The binder covered a patch on a bacterial rRNA maturation factor where a helix presented hydrophobic side chains, bordered by loops and charged residues. The binder itself was an 82-residue minibinder.

Target sequence: MIKVLVTKQSNYPVKVPAIKKKLADFFTQKGIVSDAEVTVAIVGEKKMKEIGAKYLKDGKLHNVLSFVAEDVKGKFVYPPDDKIRLGEIIVCYPVAVKESIEEGVLIDERVYELIEHGALHLLGFHHEDQV

Starting binder: GDEEVSLPEMVFEAFDDGNEALGAALAALWQFAAEERRARGEPTSEEAFRYTRSELAEILERLERRDPDLAGLDLVREILAQ

In silico complex, binder last:
Amino acid sequence: MIKVLVTKQSNYPVKVPAIKKKLADFFTQKGIVSDAEVTVAIVGEKKMKEIGAKYLKDGKLHNVLSFVAEDVKGKFVYPPDDKIRLGEIIVCYPVAVKESIEEGVLIDERVYELIEHGALHLLGFHHEDQV
Amino acid sequence: GDEEVSLPEMVFEAFDDGNEALGAALAALWQFAAEERRARGEPTSEEAFRYTRSELAEILERLERRDPDLAGLDLVREILAQ
């Protein structure tokens, strides 16, 4: 079973049940057959800049970032169970809005595109531009 | 006034101004409008979301009937009353 945890920094109107279902189905289609867990965090620009400065040192505002669980190991305590921890996907909602306008797609579609991009990164699939 | 405004641009501008509460509420209105259009089989390209203020107010009223506890809709109402 793939457990998807979604957190939101603000009242961003994301469809949490749809995100959970789509992302769990995505990982299943990619061959994850064990019990696994992934976290999705929907954040604002300030928080995303803080994360980028702290972990990437690049000073840029990112649309999506992802961190495999070992990248954050030692910074939190995982529950005592035998689940595979895939990592964390972090999406900047205001940047997703800007990109949805530029690309001519709906905001919930762009948000999920970014989540899926981050999911590919967690699985080690490196497309030409991961961010 | 019958000038149209772009709902997606209003969402972008609210976030660009740092107004997270208004931006989130306008985004909820935009998503609701898109849901209604898809239910009717109508296009959801960005150009589809141009409205007069009175049209936006009607959409807002329908959203409020569906989700009466949705946060921030009073902020949208204040903007449309100007």
């Amino acid at each position: 079973m793939i457990k998807v945890l979604v957190t939101k920094q603000s009242n961003y109107p994301v469809k949490v049940p749809a995100i959970k279902k789509k992302l769990a189905d995505f990982f299943t289609q990619k061959g994850i057959v064990s019990d696994a867990e992934v976290t999705v965090a929907i954040v604002g620009e300030k928080k995303m800049k803080e994360i980028g400065a702290k972990y990437l040192k690049d000073g840029k505002l990112h649309n999506v970032l992802s961190f495999v669980a070992e990248d954050v190991k030692g910074k939190f305590v995982y529950p005592p169970d035998d689940k595979i921890r895939l990592g964390e996907i972090i999406v900047c909602y205001p940047v997703a809005v800007k990109e949805s306008i530029e690309e001519g797609v709906l905001i919930d579609e762009r948000v999920y595109e970014l989540i899926e991009h981050g999911a590919l990164h967690l699985l080690g699939f490196h497309h030409e531009d991961q961010v | 006034g019958d000038e149209e405004v772009s709902l997606p641009e209003m969402v972008f501008e609210a976030f660009d101004d740092g107004n997270e509460a208004l931006g989130a509420a306008l985004a909820a209105l935009w998503q609701f409008a898109a849901e209604e259009r898809r239910a009717r089989g109508e296009p959801t390209s960005e150009e589809a979301f141009r409205y007069t203020r009175s049209e936006l107010a009607e959409i807002l009223e329908r959203l409020e009937r569906r989700d009466p506890d949705l946060a921030g809709l009073d902020l949208v109402r204040e903007i449309l009353a100007q």

On the binder's first helix, P8, V11, F12 and F15 lay along the target helix bearing Y93, V97 and I101. Its second helix reached the target's loop around P13 and the stretch from L106 to E109, while the following binder loop rested on I101 and L106. All structures and outcomes here were computed, not measured. Each mutant was compared with its parent, the best design up to that point.

## Mutant 1: Q31Y and R38Q

Following Q31Y and R38Q, predicted affinity fell far below the parent's. On the second helix, Q31 had hydrogen-bonded to the backbone of target P13, and R38 had formed a salt bridge with target E109. The mutant could not be placed reliably, so the loss of these polar links was only a possible cause.

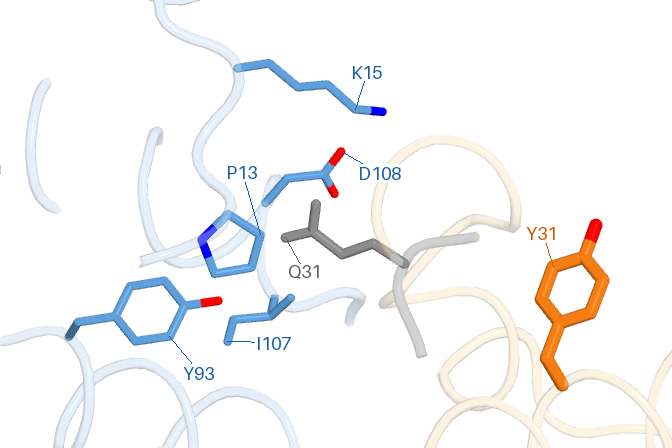
Q31Y laid onto the parent's pose, with the old side chain gray, the new one orange and target P13, K15, Y93, I107 and D108 blue. In every panel, a dashed line is a polar contact in that particular model; the description keeps to bonds found in a majority of the models.

## Mutant 2: F15A and F49R

With F15A and F49R, modelled recognition of the target was far poorer than in the parent. F15 had covered target Y12, Y93, P94 and V97, and loop residue F49 had leaned on target L106. No dependable pose emerged, perhaps because both hydrophobic rings were gone.

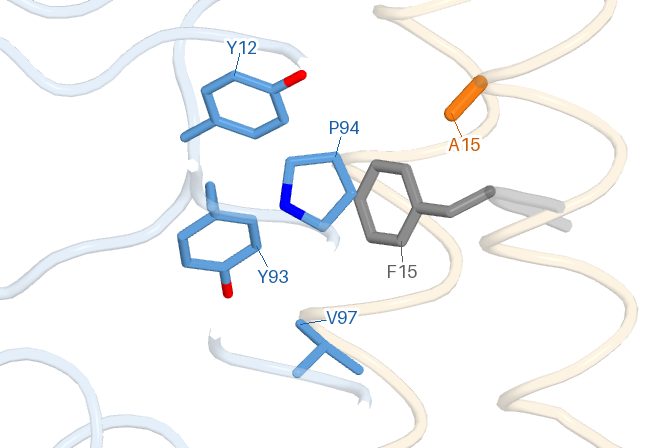
F15A beside target Y12, Y93, P94 and V97.

## Mutant 3: A27F and E35D

Relative to the parent, A27F and E35D made the predicted interaction much weaker. On the second helix, A27 had nestled against target P13 and Y93; phenylalanine met V97, I101 and I107 instead, and the binder shifted, possibly to accommodate the ring. The shorter D35 lost the salt bridge to target K15.

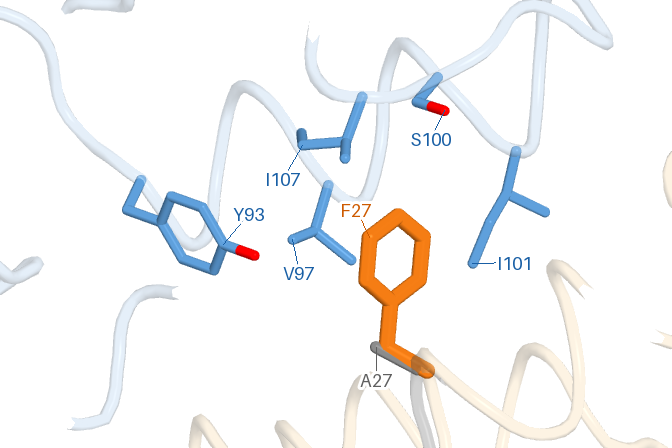
A27F near target V97, I101 and I107, with the parent laid onto the new pose.

## Mutant 4: F15V and R38A

F15V and R38A left a much weaker predicted binder, with no trustworthy pose. Valine probably could not span the target surface that F15 had covered, and alanine could not pair with target E109. Either loss may have mattered.

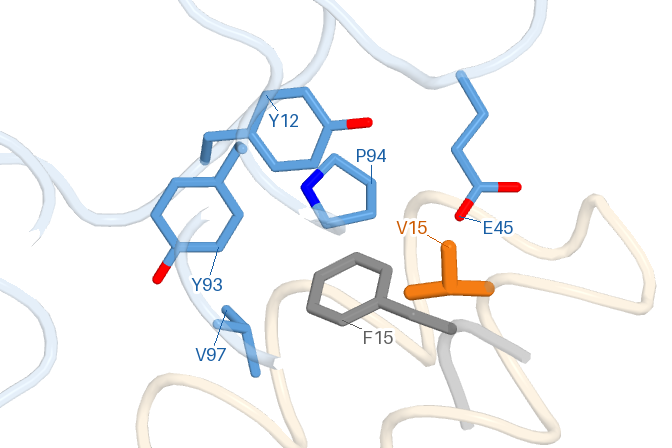
F15V beside target Y12, Y93, P94 and V97.

## Mutant 5: R38F and E46F

R38F with E46F was computed to be strongly affinity-reducing. F38 found no lasting partner to replace target E109, and in the binder's loop F46 only grazed target I101, where glutamate had rested. Binder V11 and A34 also lost their hold on target V97 and L106, respectively.

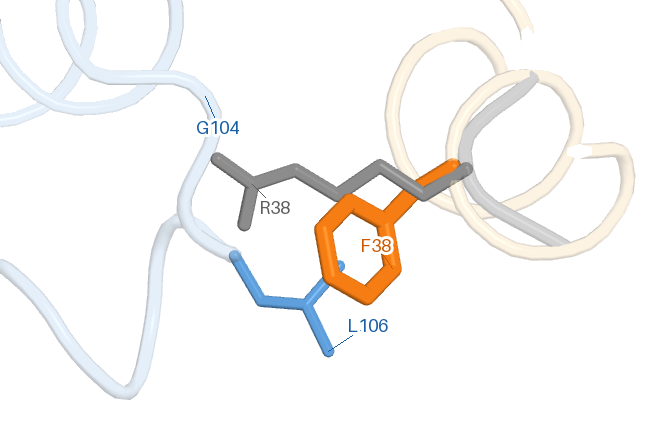
R38F near target G104 and L106, with the parent laid onto the new pose.

## Mutant 6: A24R and E46D

A24R and E46D were predicted to impair binding severely. On the second helix, R24 lay along target S10 through P13, a loop that alanine had only brushed. However, D46 largely withdrew from target I101, and binder A27 left target P13. The new contacts apparently did not make up for what was disturbed.

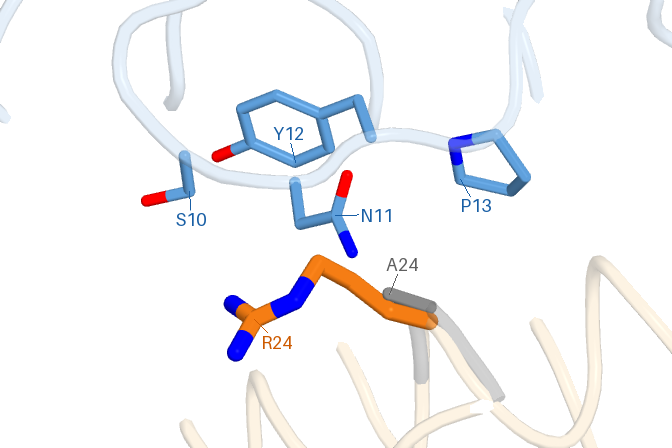
A24R beside target S10, N11, Y12 and P13.

## Mutant 7: N19G and E46K

Following N19G and E46K, predicted affinity rose above the parent's. Where E46 had simply rested against target I101, K46 hydrogen-bonded to its backbone, as a lysine amine can do with a carbonyl. Binder loop position 19 made no stable contact before or after, though glycine may have eased the turn, so neither change could take sole credit. This mutant replaced the starting design as parent.

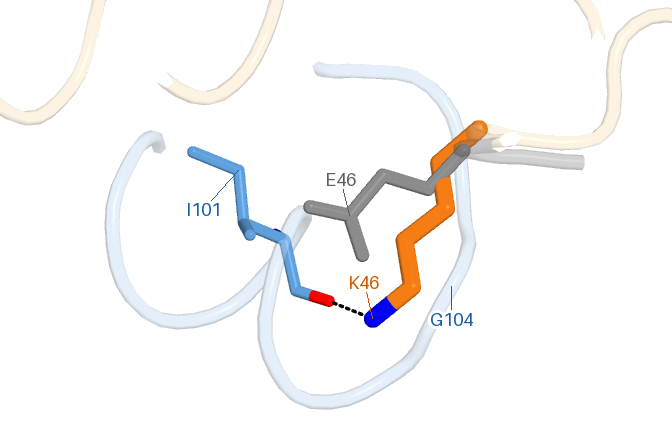
E46K beside target I101 and G104.

## Mutant 8: Q31Y and F49M

With Q31Y and F49M, modelled recognition was far poorer than in the new parent. Y31 lay against target K15, I107 and D108 but gave up the hydrogen bond to P13. M49 did not keep phenylalanine's contact with target L106, and binder K46 lost its backbone bond, suggesting that the binder's loop had loosened.

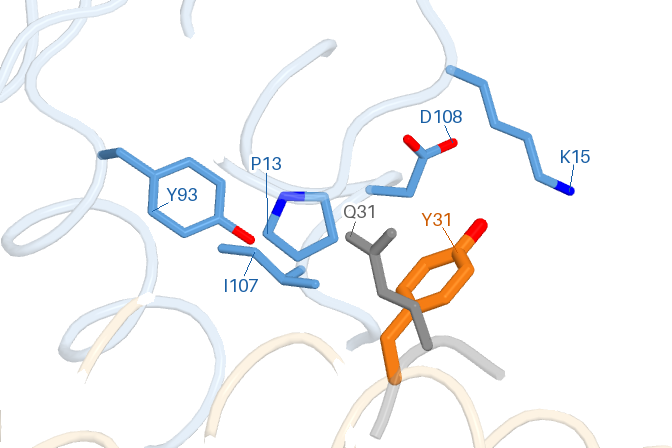
Q31Y among target P13, K15, I107 and D108.

## Mutant 9: P8Q and W30K

Relative to the parent, P8Q and W30K made the computed interaction much weaker. Q8 still met target I101, as proline had. On the second helix, W30 had bridged target I101 and I107, whereas K30 scarcely reached I107; a charged chain probably suited this greasy surface poorly. Binder Q31 and K46 also lost their hydrogen bonds to the target backbone.

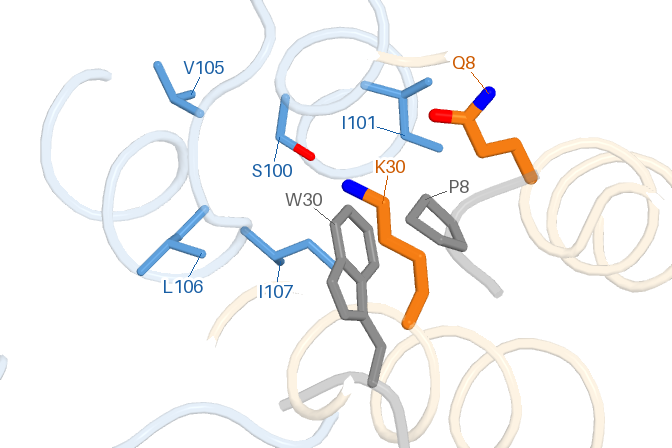
W30K and P8Q with target S100, I101, L106 and I107.

## Mutant 10: A27S and Q31T

A27S and Q31T left a weaker predicted binder. S27 kept alanine's contacts with target P13 and Y93. T31 lost the bond to target P13 and only skimmed K15, I107 and D108. Threonine may have been too short, although a cost from the polar serine could not be excluded.

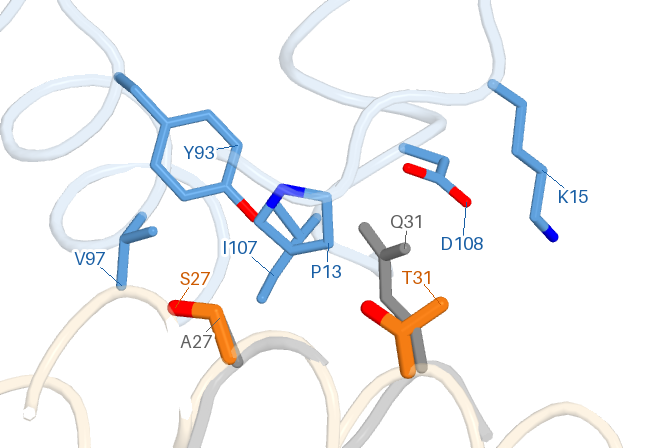
A27S and Q31T with target P13, K15, Y93 and I107.

## Mutant 11: A27I and T44W

A27I with T44W was modelled as strongly affinity-reducing. A27 had sat against target P13 and Y93, and loop residue T44 against target L106. Larger side chains may have crowded either site, but the pose was too uncertain to tell.

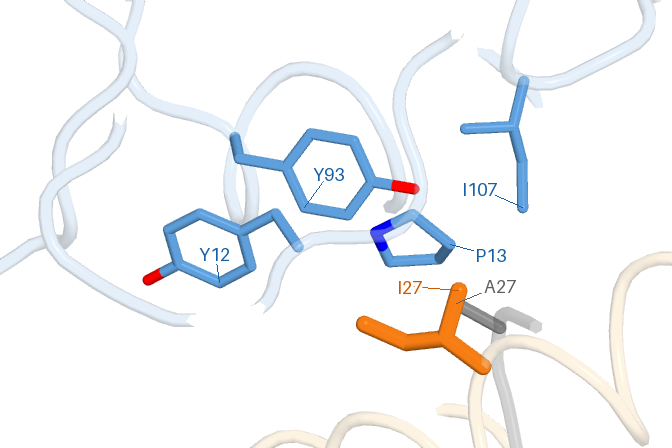
A27I beside target Y12, P13, Y93 and I107.

## Mutant 12: A27L and Q31I

A27L and Q31I were expected to impair binding. The binder adopted a different pose, with L27 on target I107 and I31 on target I101, both away from P13. Isoleucine could not supply glutamine's side-chain hydrogen bond, and the new hydrophobic contacts seemed an inadequate substitute.

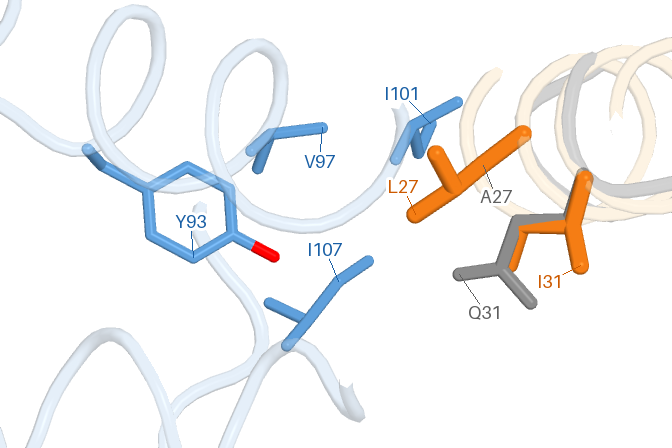
A27L and Q31I near target I101 and I107, with the parent laid onto the new pose.

## Mutant 13: A27I and R38T

Following A27I and R38T, predicted affinity dropped far below the parent's. No reliable arrangement was found. Isoleucine added bulk where alanine had fitted against target P13 and Y93, and threonine lacked the charge to pair with target E109, so both changes were plausible causes.

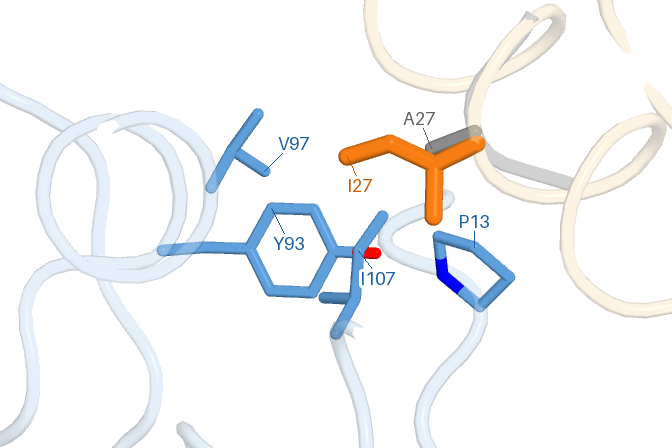
A27I laid onto the parent's pose, near target P13, Y93, V97 and I107.

## Mutant 14: V11F and A71L

With V11F and A71L, computed recognition was far poorer than in the parent. V11 had fitted against target V97, while loop residue A71 had just grazed target N11. Both changes added volume, but without a dependable pose, crowding remained a guess.

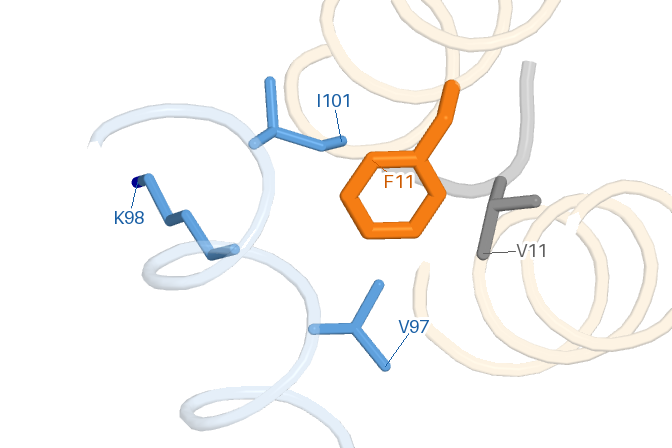
V11F beside target V97, K98 and I101.

## Mutant 15: F12L and F15L

Relative to the parent, F12L and F15L made the predicted interaction stronger. L12 kept phenylalanine's contact with target K98 and added I101, while L15 held target P94 and V97 but released Y12 and Y93. Binder D16 gained a salt bridge with target K98, binder V11 moved from target V97 to I101, and binder A27 moved from target P13 and Y93 to V97.

The leucines, smaller but still hydrophobic, may have let the binder settle more snugly along the target helix. Both were carried forward into the new parent.

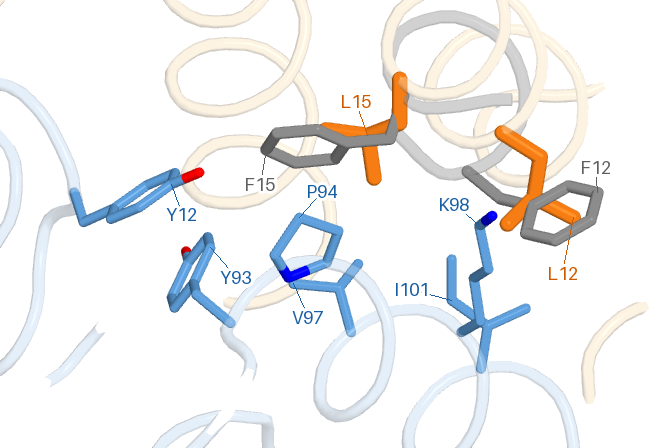
F12L and F15L with target Y12, Y93, P94, V97, K98 and I101.

## Mutant 16: D16S and Q31M

D16S and Q31M left a weaker predicted binder. S16, on the first helix, lost the salt bridge to target K98. In this parent, Q31 had hydrogen-bonded to the backbone of target I107 and D108 and to the D108 side chain; methionine merely lay against target P13, K15 and I107. Losing polar links at either position could have explained the decline.

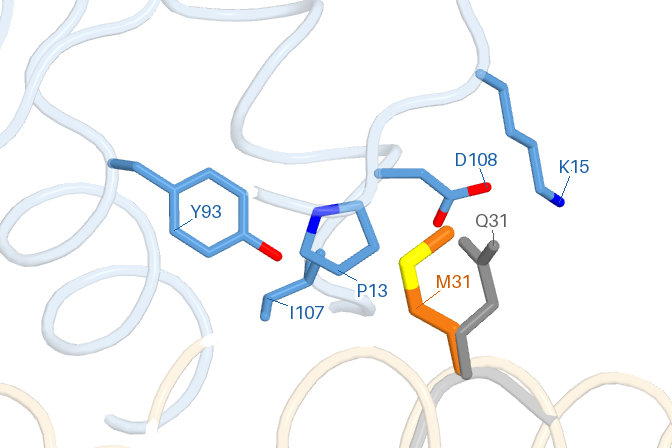
Q31M near target P13, K15, I107 and D108, with the parent laid onto the new pose.

## The resulting design

The best design was mutant 15, which carried F12L, F15L, N19G and E46K. It was predicted to bind far better than the starting design, with a confidently modelled interface.

Final binder: GDEEVSLPEMVLEALDDGGEALGAALAALWQFAAEERRARGEPTSKEAFRYTRSELAEILERLERRDPDLAGLDLVREILAQ

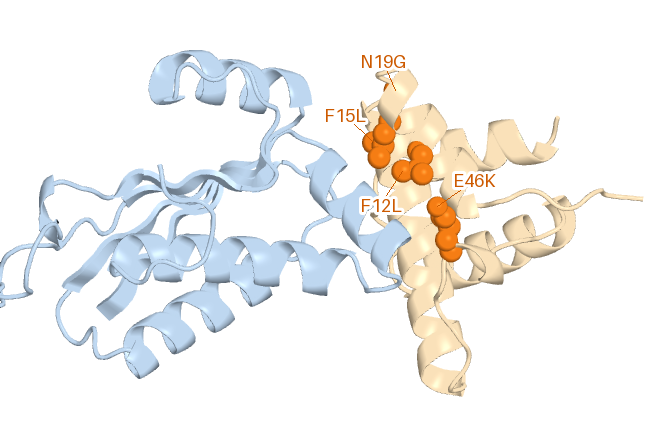
The whole final complex, with the target pale blue, the binder pale orange and side chains that differ from the start as orange spheres.

The predictions favored a hydrophobic center of well-matched size over target P94, V97, I101 and I107. The binder supplied it with P8 and V11, leucines at 12 and 15, a small alanine at 27 and the broad ring of W30.

Around that center, they favored complementary charges and hydrogen bonds. In the final model, binder D16 paired with target K98, E35 with target K15, R38 with target E109 and K46 with target E102. Binder Q31 hydrogen-bonded to target I107 and D108, E20 to target Y12, and T44 to the backbone of target G104.

Because changes came in pairs, the warnings for single positions remained inferences. The predictions disfavored mutants that added bulk at binder position 11 or 27, shrank 15 to valine or alanine, put lysine at 30, or replaced Q31 or R38.